The starting design was a 67-residue minibinder against a putative lipoprotein from Teredinibacter turnerae. All structures and binding outcomes described here were computed, and none came from an assay.

Target sequence: MLRRFTLLSLLLALTACGGTEAVFAPQTGFVSIFRLQNNANYTVEVQYRPYSALSSEMIVQQIAAGDEREFFRALKVSADIEQASTPESTFQRLVFIALDGNASYPAIDKLKDSVWAREEDDPVVNYTLSLTDTDFVFATAATPFDEAPDELLLSVR

Starting design: SVNLYTDDPEEYRRKAKKIIEDQLKDAEESNTNHPWMLDVDDREQFIEDLKEVLTKKQFEKFLSYIQ

Here is the predicted structure of the unmutated complex.
């Protein structure tokens, strides 16, 4: 490895000659925090795989009924907070499963950015998903309006 | 070349260190074990640069979080 270039090397370049592209587009580390507000009457299991994952295994975390909890973070370096990581740009897979001791409920997939509440507190962006009991009931056999088979394929615990 | 920068290299180093220190403090106070994603252009260079500004304990803890 010939990259001994560190923050020291960047410092020396700033004191020497030759401007850098960094001077034209200041960059900030924006942190996206992904939170679940579990307003359901069940423990909710979040299963996710971020795009940064080195393994195909899902990361699994449980959030008790009535709790709100952070389950993941993404640090993005950008010139604009609007370019901070979003649910869609962060998670390759993201599903929520209600854990009922006597019955399984179908997994839901809330990967669309628009279903999350976004709150900026520069340099932090909070994404909060609120789930209620109605997010976990099966659609009746007469109402399958779309073809979201991936959510159904991920519905097992 | 790290994407976090200012015209002042000392200010850049202070910002990068502060961002990671704040995240480490928040993780310890919240007692969370979930991982973090680094979405940076040169991930390995960013990690090497942090090694220069974090204590050994901070750096090892940071590595334990990132995916």
């Amino acid at each position: 490895m010939l990259r001994r270039f560190t923050l020291l090397s960047l410092l020396l370049a700033l004191t020497a000659c030759g401007g850098t592209e960094a001077v034209f587009a200041p960059q900030t580390g924006f942190v996206s925090i992904f939170r679940l507000q579990n307003n359901a009457n069940y423990t909710v299991e979040v299963q996710y795989r971020p795009y940064s994952a080195l393994s195909s295994e899902m990361i699994v975390q449980q959030i008790a009924a009535g709790d709100e909890r952070e389950f993941f973070r993404a640090l993005k370096v950008s010139a604009d907070i609007e370019q901070a990581s979003t649910p869609e740009s962060t998670f390759q897979r993201l599903v929520f499963i209600a854990l009922d001791g006597n019955a399984s409920y179908p997994a839901i997939d809330k990967l669309k950015d628009s279903v999350w509440a976004r709150e900026e507190d520069d340099p932090v962006v909070n994404y909060t998903l609120s789930l209620t009991d109605t997010d976990f009931v099966f659609a009746t056999a007469a109402t399958p309006f779309d073809e979201a088979p991936d959510e159904l394929l991920l519905s097992v615990r | 070349s790290v994407n976090l920068y200012t015209d002042d290299p000392e200010e850049y180093r202070r910002k990068a260190k502060k961002i990671i220190e704040d995240q480490l403090k928040d993780a310890e106070e919240s007692n969370t074990n979930h991982p973090w994603m680094l979405d940076v252009d040169d991930r390995e260079q960013f990690i090497e640069d942090l090694k220069e500004v974090l204590t050994k304990k901070q750096f090892e803890k940071f590595l334990s979080y990132i995916q």

A short binder strand lay alongside a target strand, with binder Met37 and the nearby Asp39 making backbone hydrogen bonds to the stretch from target Arg73 to Leu75. Just before that strand, binder His34 and Pro35 rested against target Phe72. The binder's first helix placed Ile19 on target Gly29 and Leu75, while its Asp26 formed a salt bridge with target Arg73.

## Trial 1: Y5I

Binder Tyr5, in the N-terminal loop, packed against target Val23. The Y5I variant was predicted to bind about as well as the starting design, which was retained. The pose shifted and isoleucine met target Gln27, perhaps trading one modest contact for another.

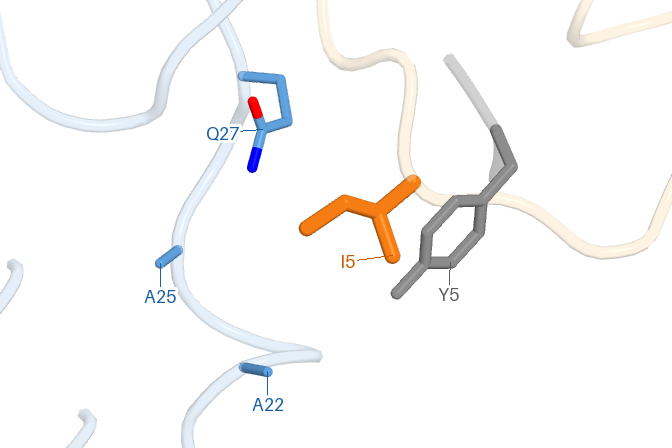
Y5I near target Ala22, Ala25 and Gln27, with the old binder overlaid on the new pose (old side chain gray, new orange, target residues blue). Here and below, any dashes link polar atoms that lie close in one sampled model; the text goes by what most predictions agree on, which may be fewer bonds.

## Trial 2: N3S

Binder Asn3, in the same loop, grazed target Gln27. The binder carrying N3S matched the starting design in predicted binding. In a shifted pose, serine hydrogen-bonded to the backbone of target Ala79, without evident benefit.

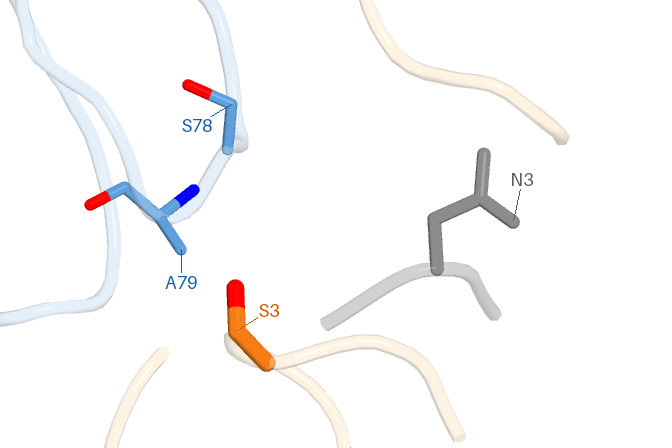
N3S near target Ser78 and Ala79, with the old binder overlaid on the new pose.

## Trial 3: W36Y

Trp36, on the binder strand, lay against target Arg73. Relative to the starting design, W36Y lowered predicted affinity. No reliable pose emerged, but the smaller ring may cover the arginine less well.

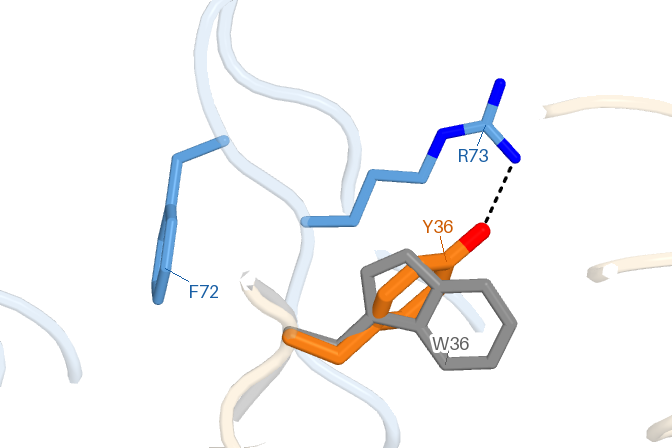
W36Y near target Phe72 and Arg73.

## Trial 4: Y5E

Y5E put an acid where binder Tyr5 touched target Val23. The variant was expected to bind about as well as the starting design. The pose moved and glutamate only brushed target Phe24 and Pro26, suggesting that the tyrosine contact was dispensable.

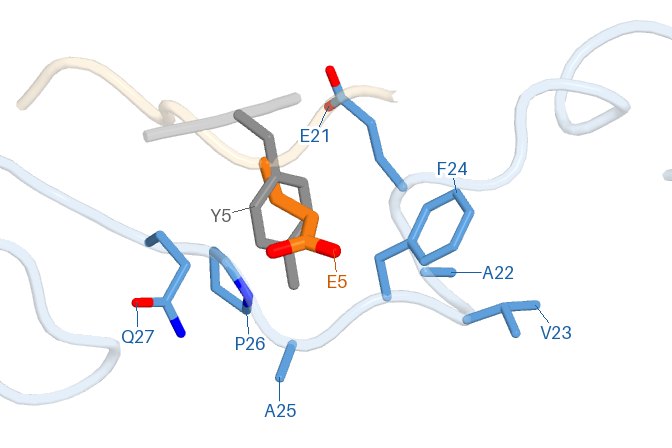
Y5E near target Val23, Phe24 and Pro26.

## Trial 5: N3T

N3T replaced binder Asn3 at its faint contact with target Gln27. This binder equalled the starting design in modelled binding. Despite a shift in pose, threonine touched the same residue just as lightly.

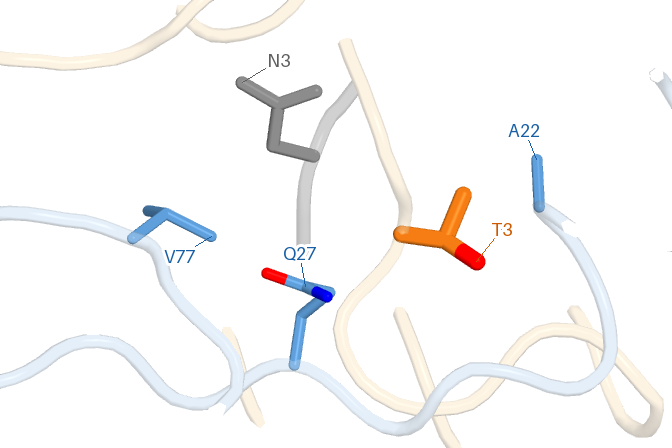
N3T near target Ala22, Gln27 and Val77.

## Trial 6: Y5W+R13F

Binder Tyr5 contacted target Val23, whereas Arg13, in the binder's first helix, had no stable target partner. Y5W+R13F neither raised nor lowered predicted affinity. In an altered pose, tryptophan lay on target Phe24 and the new phenylalanine found no lasting contact.

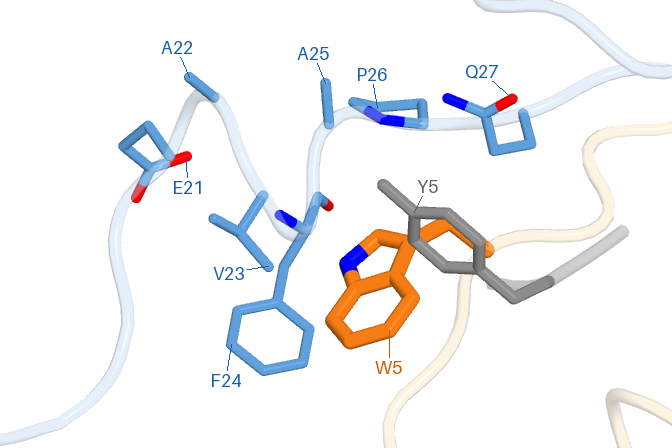
Y5W near target Val23 and Phe24.

## Trial 7: N3H+E52T

Binder Asn3 skimmed target Gln27, and Glu52, in the binder's second helix, made no consistent target contact. The N3H+E52T variant was predicted to bind about as well as the starting design. Its pose was too uncertain to interpret.

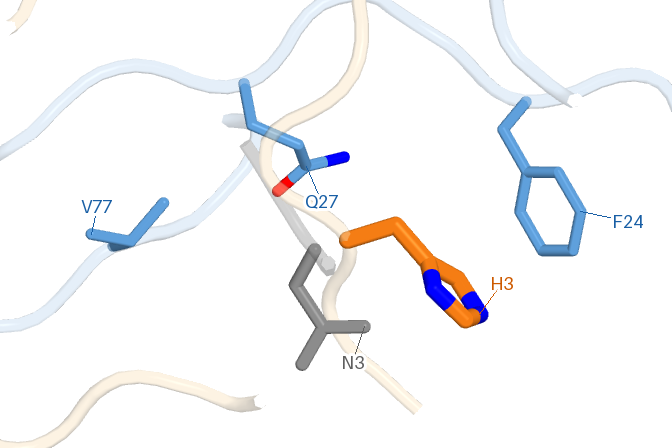
N3H near target Phe24, Gln27 and Val77.

## Trial 8: D49M

Binder Asp49, in the second helix, rested on target Leu7. The binder carrying D49M matched the starting design in computed binding. Methionine would ordinarily suit a leucine neighbour, but no dependable pose showed whether they met.

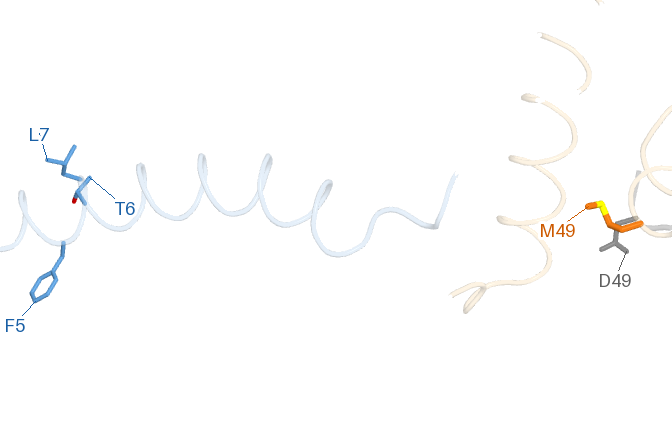
D49M near target Phe5, Thr6 and Leu7.

## Trial 9: D39P

Binder Asp39, just past the strand, shared a backbone hydrogen bond with target Leu75 and touched target Lys76. D39P lowered predicted affinity, so the starting design still stood. The pose was uncertain, but proline lacks an amide hydrogen and restricts the backbone, which could disrupt the pairing.

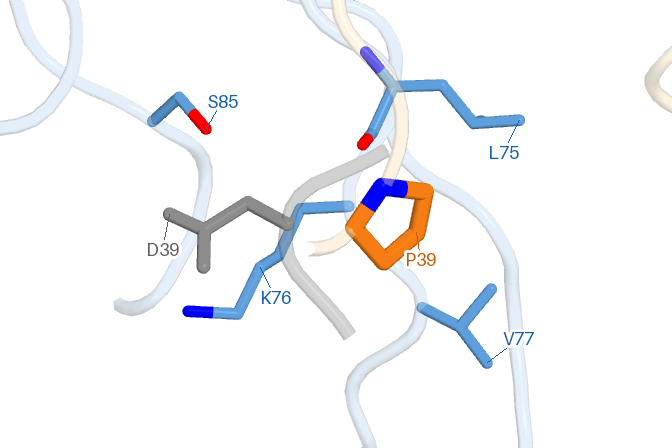
D39P near target Leu75, Lys76 and Val77.

## Trial 10: D7K

Binder Asp7, in the N-terminal loop, had no persistent target contact. The D7K variant was predicted to bind more avidly than the starting design and became the best design so far. The pose shifted, lysine grazed target Phe24, and binder Ile19 reached target Pro123. So faint a lysine contact suggested an indirect effect, possibly from removing the negative charge.

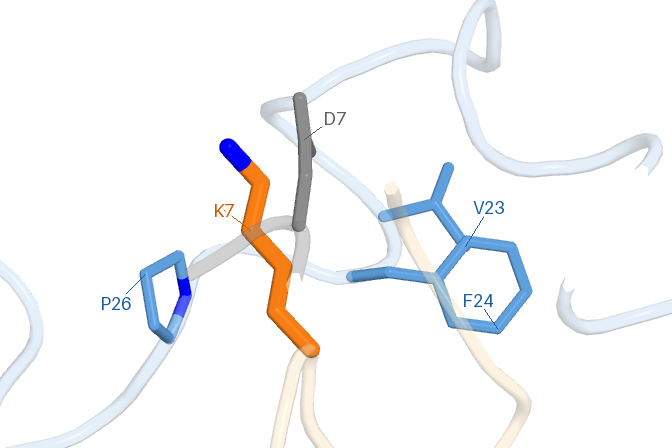
D7K near target Val23, Phe24 and Pro26.

## Trial 11: H34A

Binder His34, in the loop before the strand, hydrogen-bonded to target Glu70 and packed along target Glu70 through Arg73. The binder carrying H34A far outperformed the best design so far in predicted binding and was carried forward.

In a shifted pose, alanine still touched target Glu70, Phe71 and Phe72. Binder Pro35 gained a backbone hydrogen bond with target Arg73, although some packing was lost, including its contact with target Ile59. The small side chain probably let the backbones approach and extend their pairing.

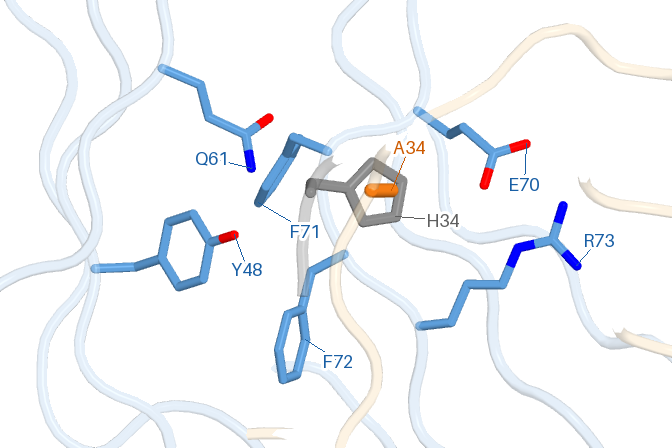
H34A near target Glu70, Phe71, Phe72 and Arg73.

## Trial 12: P35A

Binder Pro35 lay on target Phe72 and made the backbone bond to target Arg73. Relative to the best design so far, P35A lowered predicted affinity sharply. Both contacts survived, and binder Asp39 gained a salt bridge with target Lys76, so the contacts did not explain the drop. Proline's ring may have held the loop in shape for pairing.

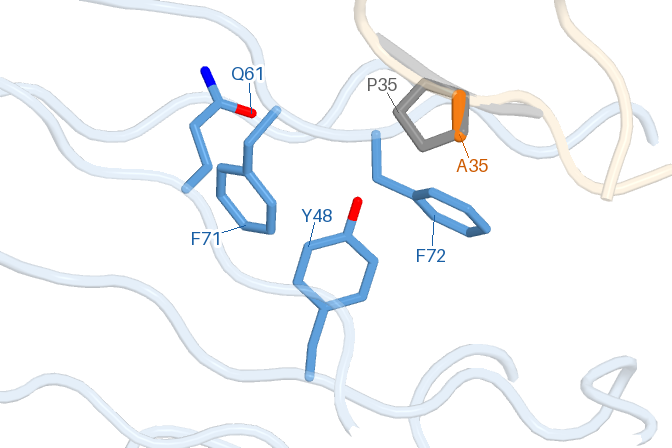
P35A near target Tyr48, Gln61, Phe71 and Phe72.

## Trial 13: I19F

Binder Ile19, in the first helix, touched target Gly29 and Leu75. The I19F variant was expected to bind more avidly than the best design so far and replaced it. Phenylalanine spanned target Gly29, Phe30, Val31 and Val77, probably filling this nonpolar patch more fully. Target Leu75 lost binder Leu38 and Phe46 as partners but gained binder Trp36, and binder Asp39 added a backbone bond to target Val77.

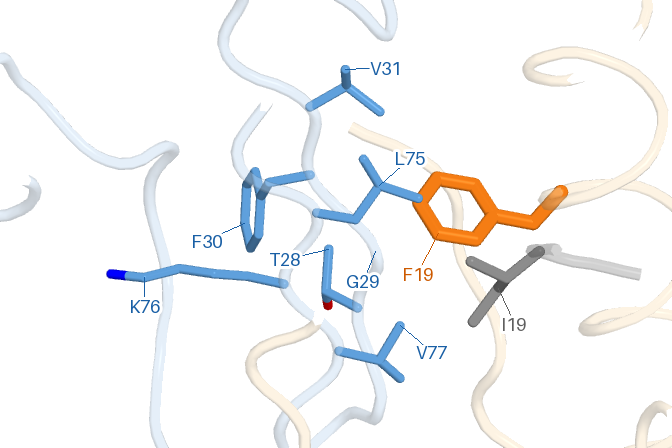
I19F near target Gly29, Phe30, Val31 and Val77.

## Trial 14: S30K+F46V

Binder Ser30, in the first helix, lightly touched target Arg73, and binder Phe46, in the second, packed against target Val77. S30K+F46V raised predicted affinity over the best design so far, and both mutations were kept.

Valine preserved the contact with target Val77, while lysine sat near target Arg73, a normally unfavorable meeting of like charges. Binder Tyr12 gained target Thr28 and Ser78, and binder Phe19 gained target Pro123, although the backbone bond to target Val77 was lost. The added packing may account for the gain, but neither mutation was tested alone.

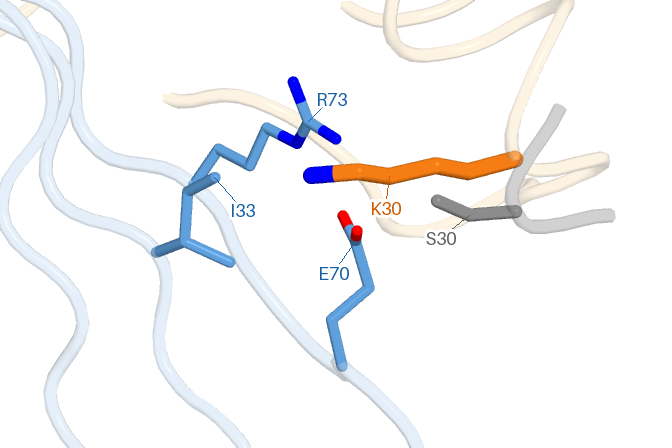
S30K near target Ile33, Glu70 and Arg73.

## Trial 15: K7H

Binder Lys7 by now had no stable target contact. The K7H variant was predicted to bind about as well as the best design so far, and lysine stayed. Histidine also lacked a partner, consistent with this position not needing lysine specifically.

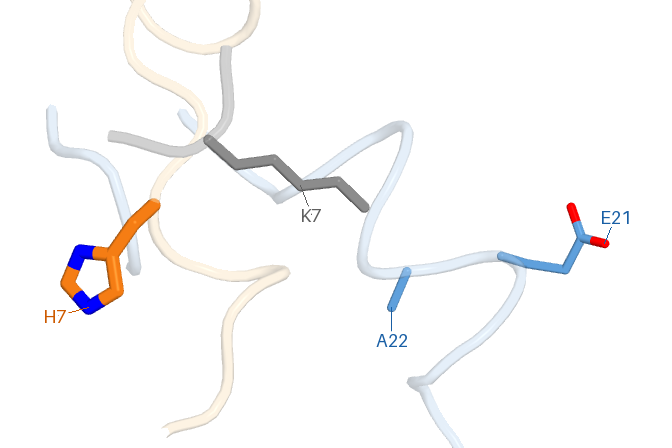
K7H near target Glu21 and Ala22.

## Trial 16: M37L

Met37, on the binder strand, packed among target Ser52, Phe72, Ala74 and Thr90. The binder carrying M37L underperformed the best design so far in modelled binding. Leucine kept the backbone bonds and reached target Pro50 but lost target Ser52 and Thr90. The pose shifted, and binder Tyr5 and Tyr12 lost packing. A branched side chain probably fitted this pocket less well than flexible methionine.

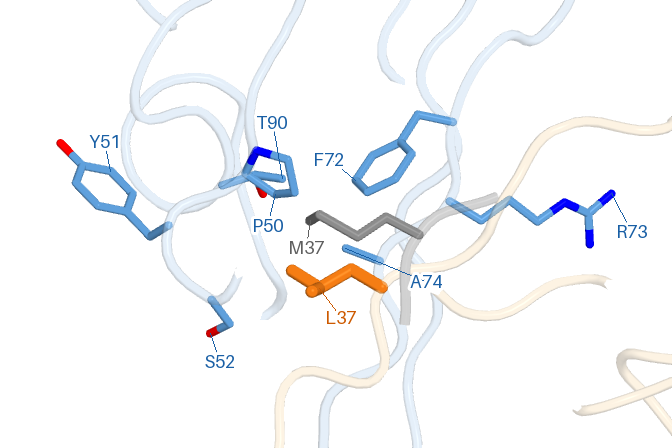
M37L near target Pro50, Ser52, Phe72, Ala74 and Thr90.

## Trial 17: A34K

Binder Ala34 sat against target Glu70 and Phe71. Relative to the best design so far, A34K greatly lowered predicted affinity. Lysine made no lasting contact, even with the glutamate, and the shifted pose cost binder Tyr5, Tyr12 and Lys15 some packing. As with histidine, the side chain was probably too large for this position.

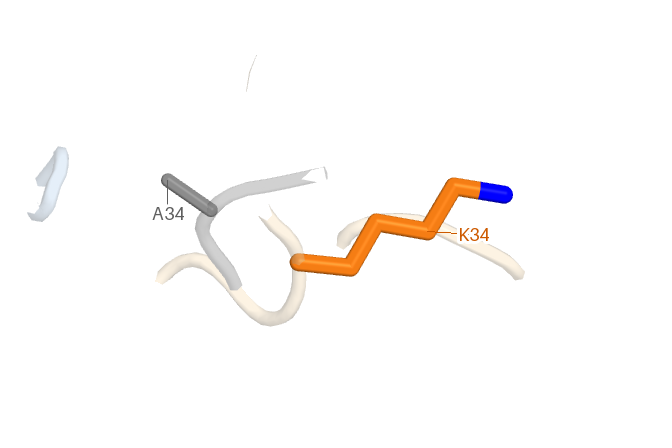
A34K with the old binder overlaid on the new pose and no target residue close enough to draw.

## The final design and the target's preferences

The best design overall carried D7K+I19F+S30K+H34A+F46V and was predicted to bind far better than the starting design, with a confidently modelled interface.

Final design: SVNLYTKDPEEYRRKAKKFIEDQLKDAEEKNTNAPWMLDVDDREQVIEDLKEVLTKKQFEKFLSYIQ

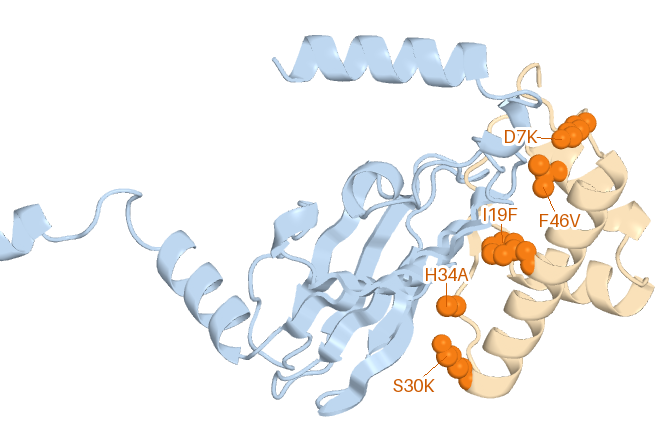
The final complex, with the target pale blue, the binder pale orange and side chains that differ from the start as orange spheres.

The predictions favored a binder that paired its backbone with target Arg73 through Leu75. On the binder, that meant a small alanine at position 34, proline at 35, a broad tryptophan ring at 36 and an unbranched methionine at 37. They also favored an aromatic residue at binder position 19, covering the patch around target Gly29, Phe30 and Val77, and lysine over aspartate at 7, where histidine later served equally well. Binder Lys30 and Val46 were supported only as a pair, and the mutations tried at binder positions 3, 5, 13, 49 and 52 made little difference.

The changes to avoid, by these predictions, clustered around the binder strand: large side chains at 34, loss of proline at 35, a smaller ring at 36, leucine at 37 and proline at 39.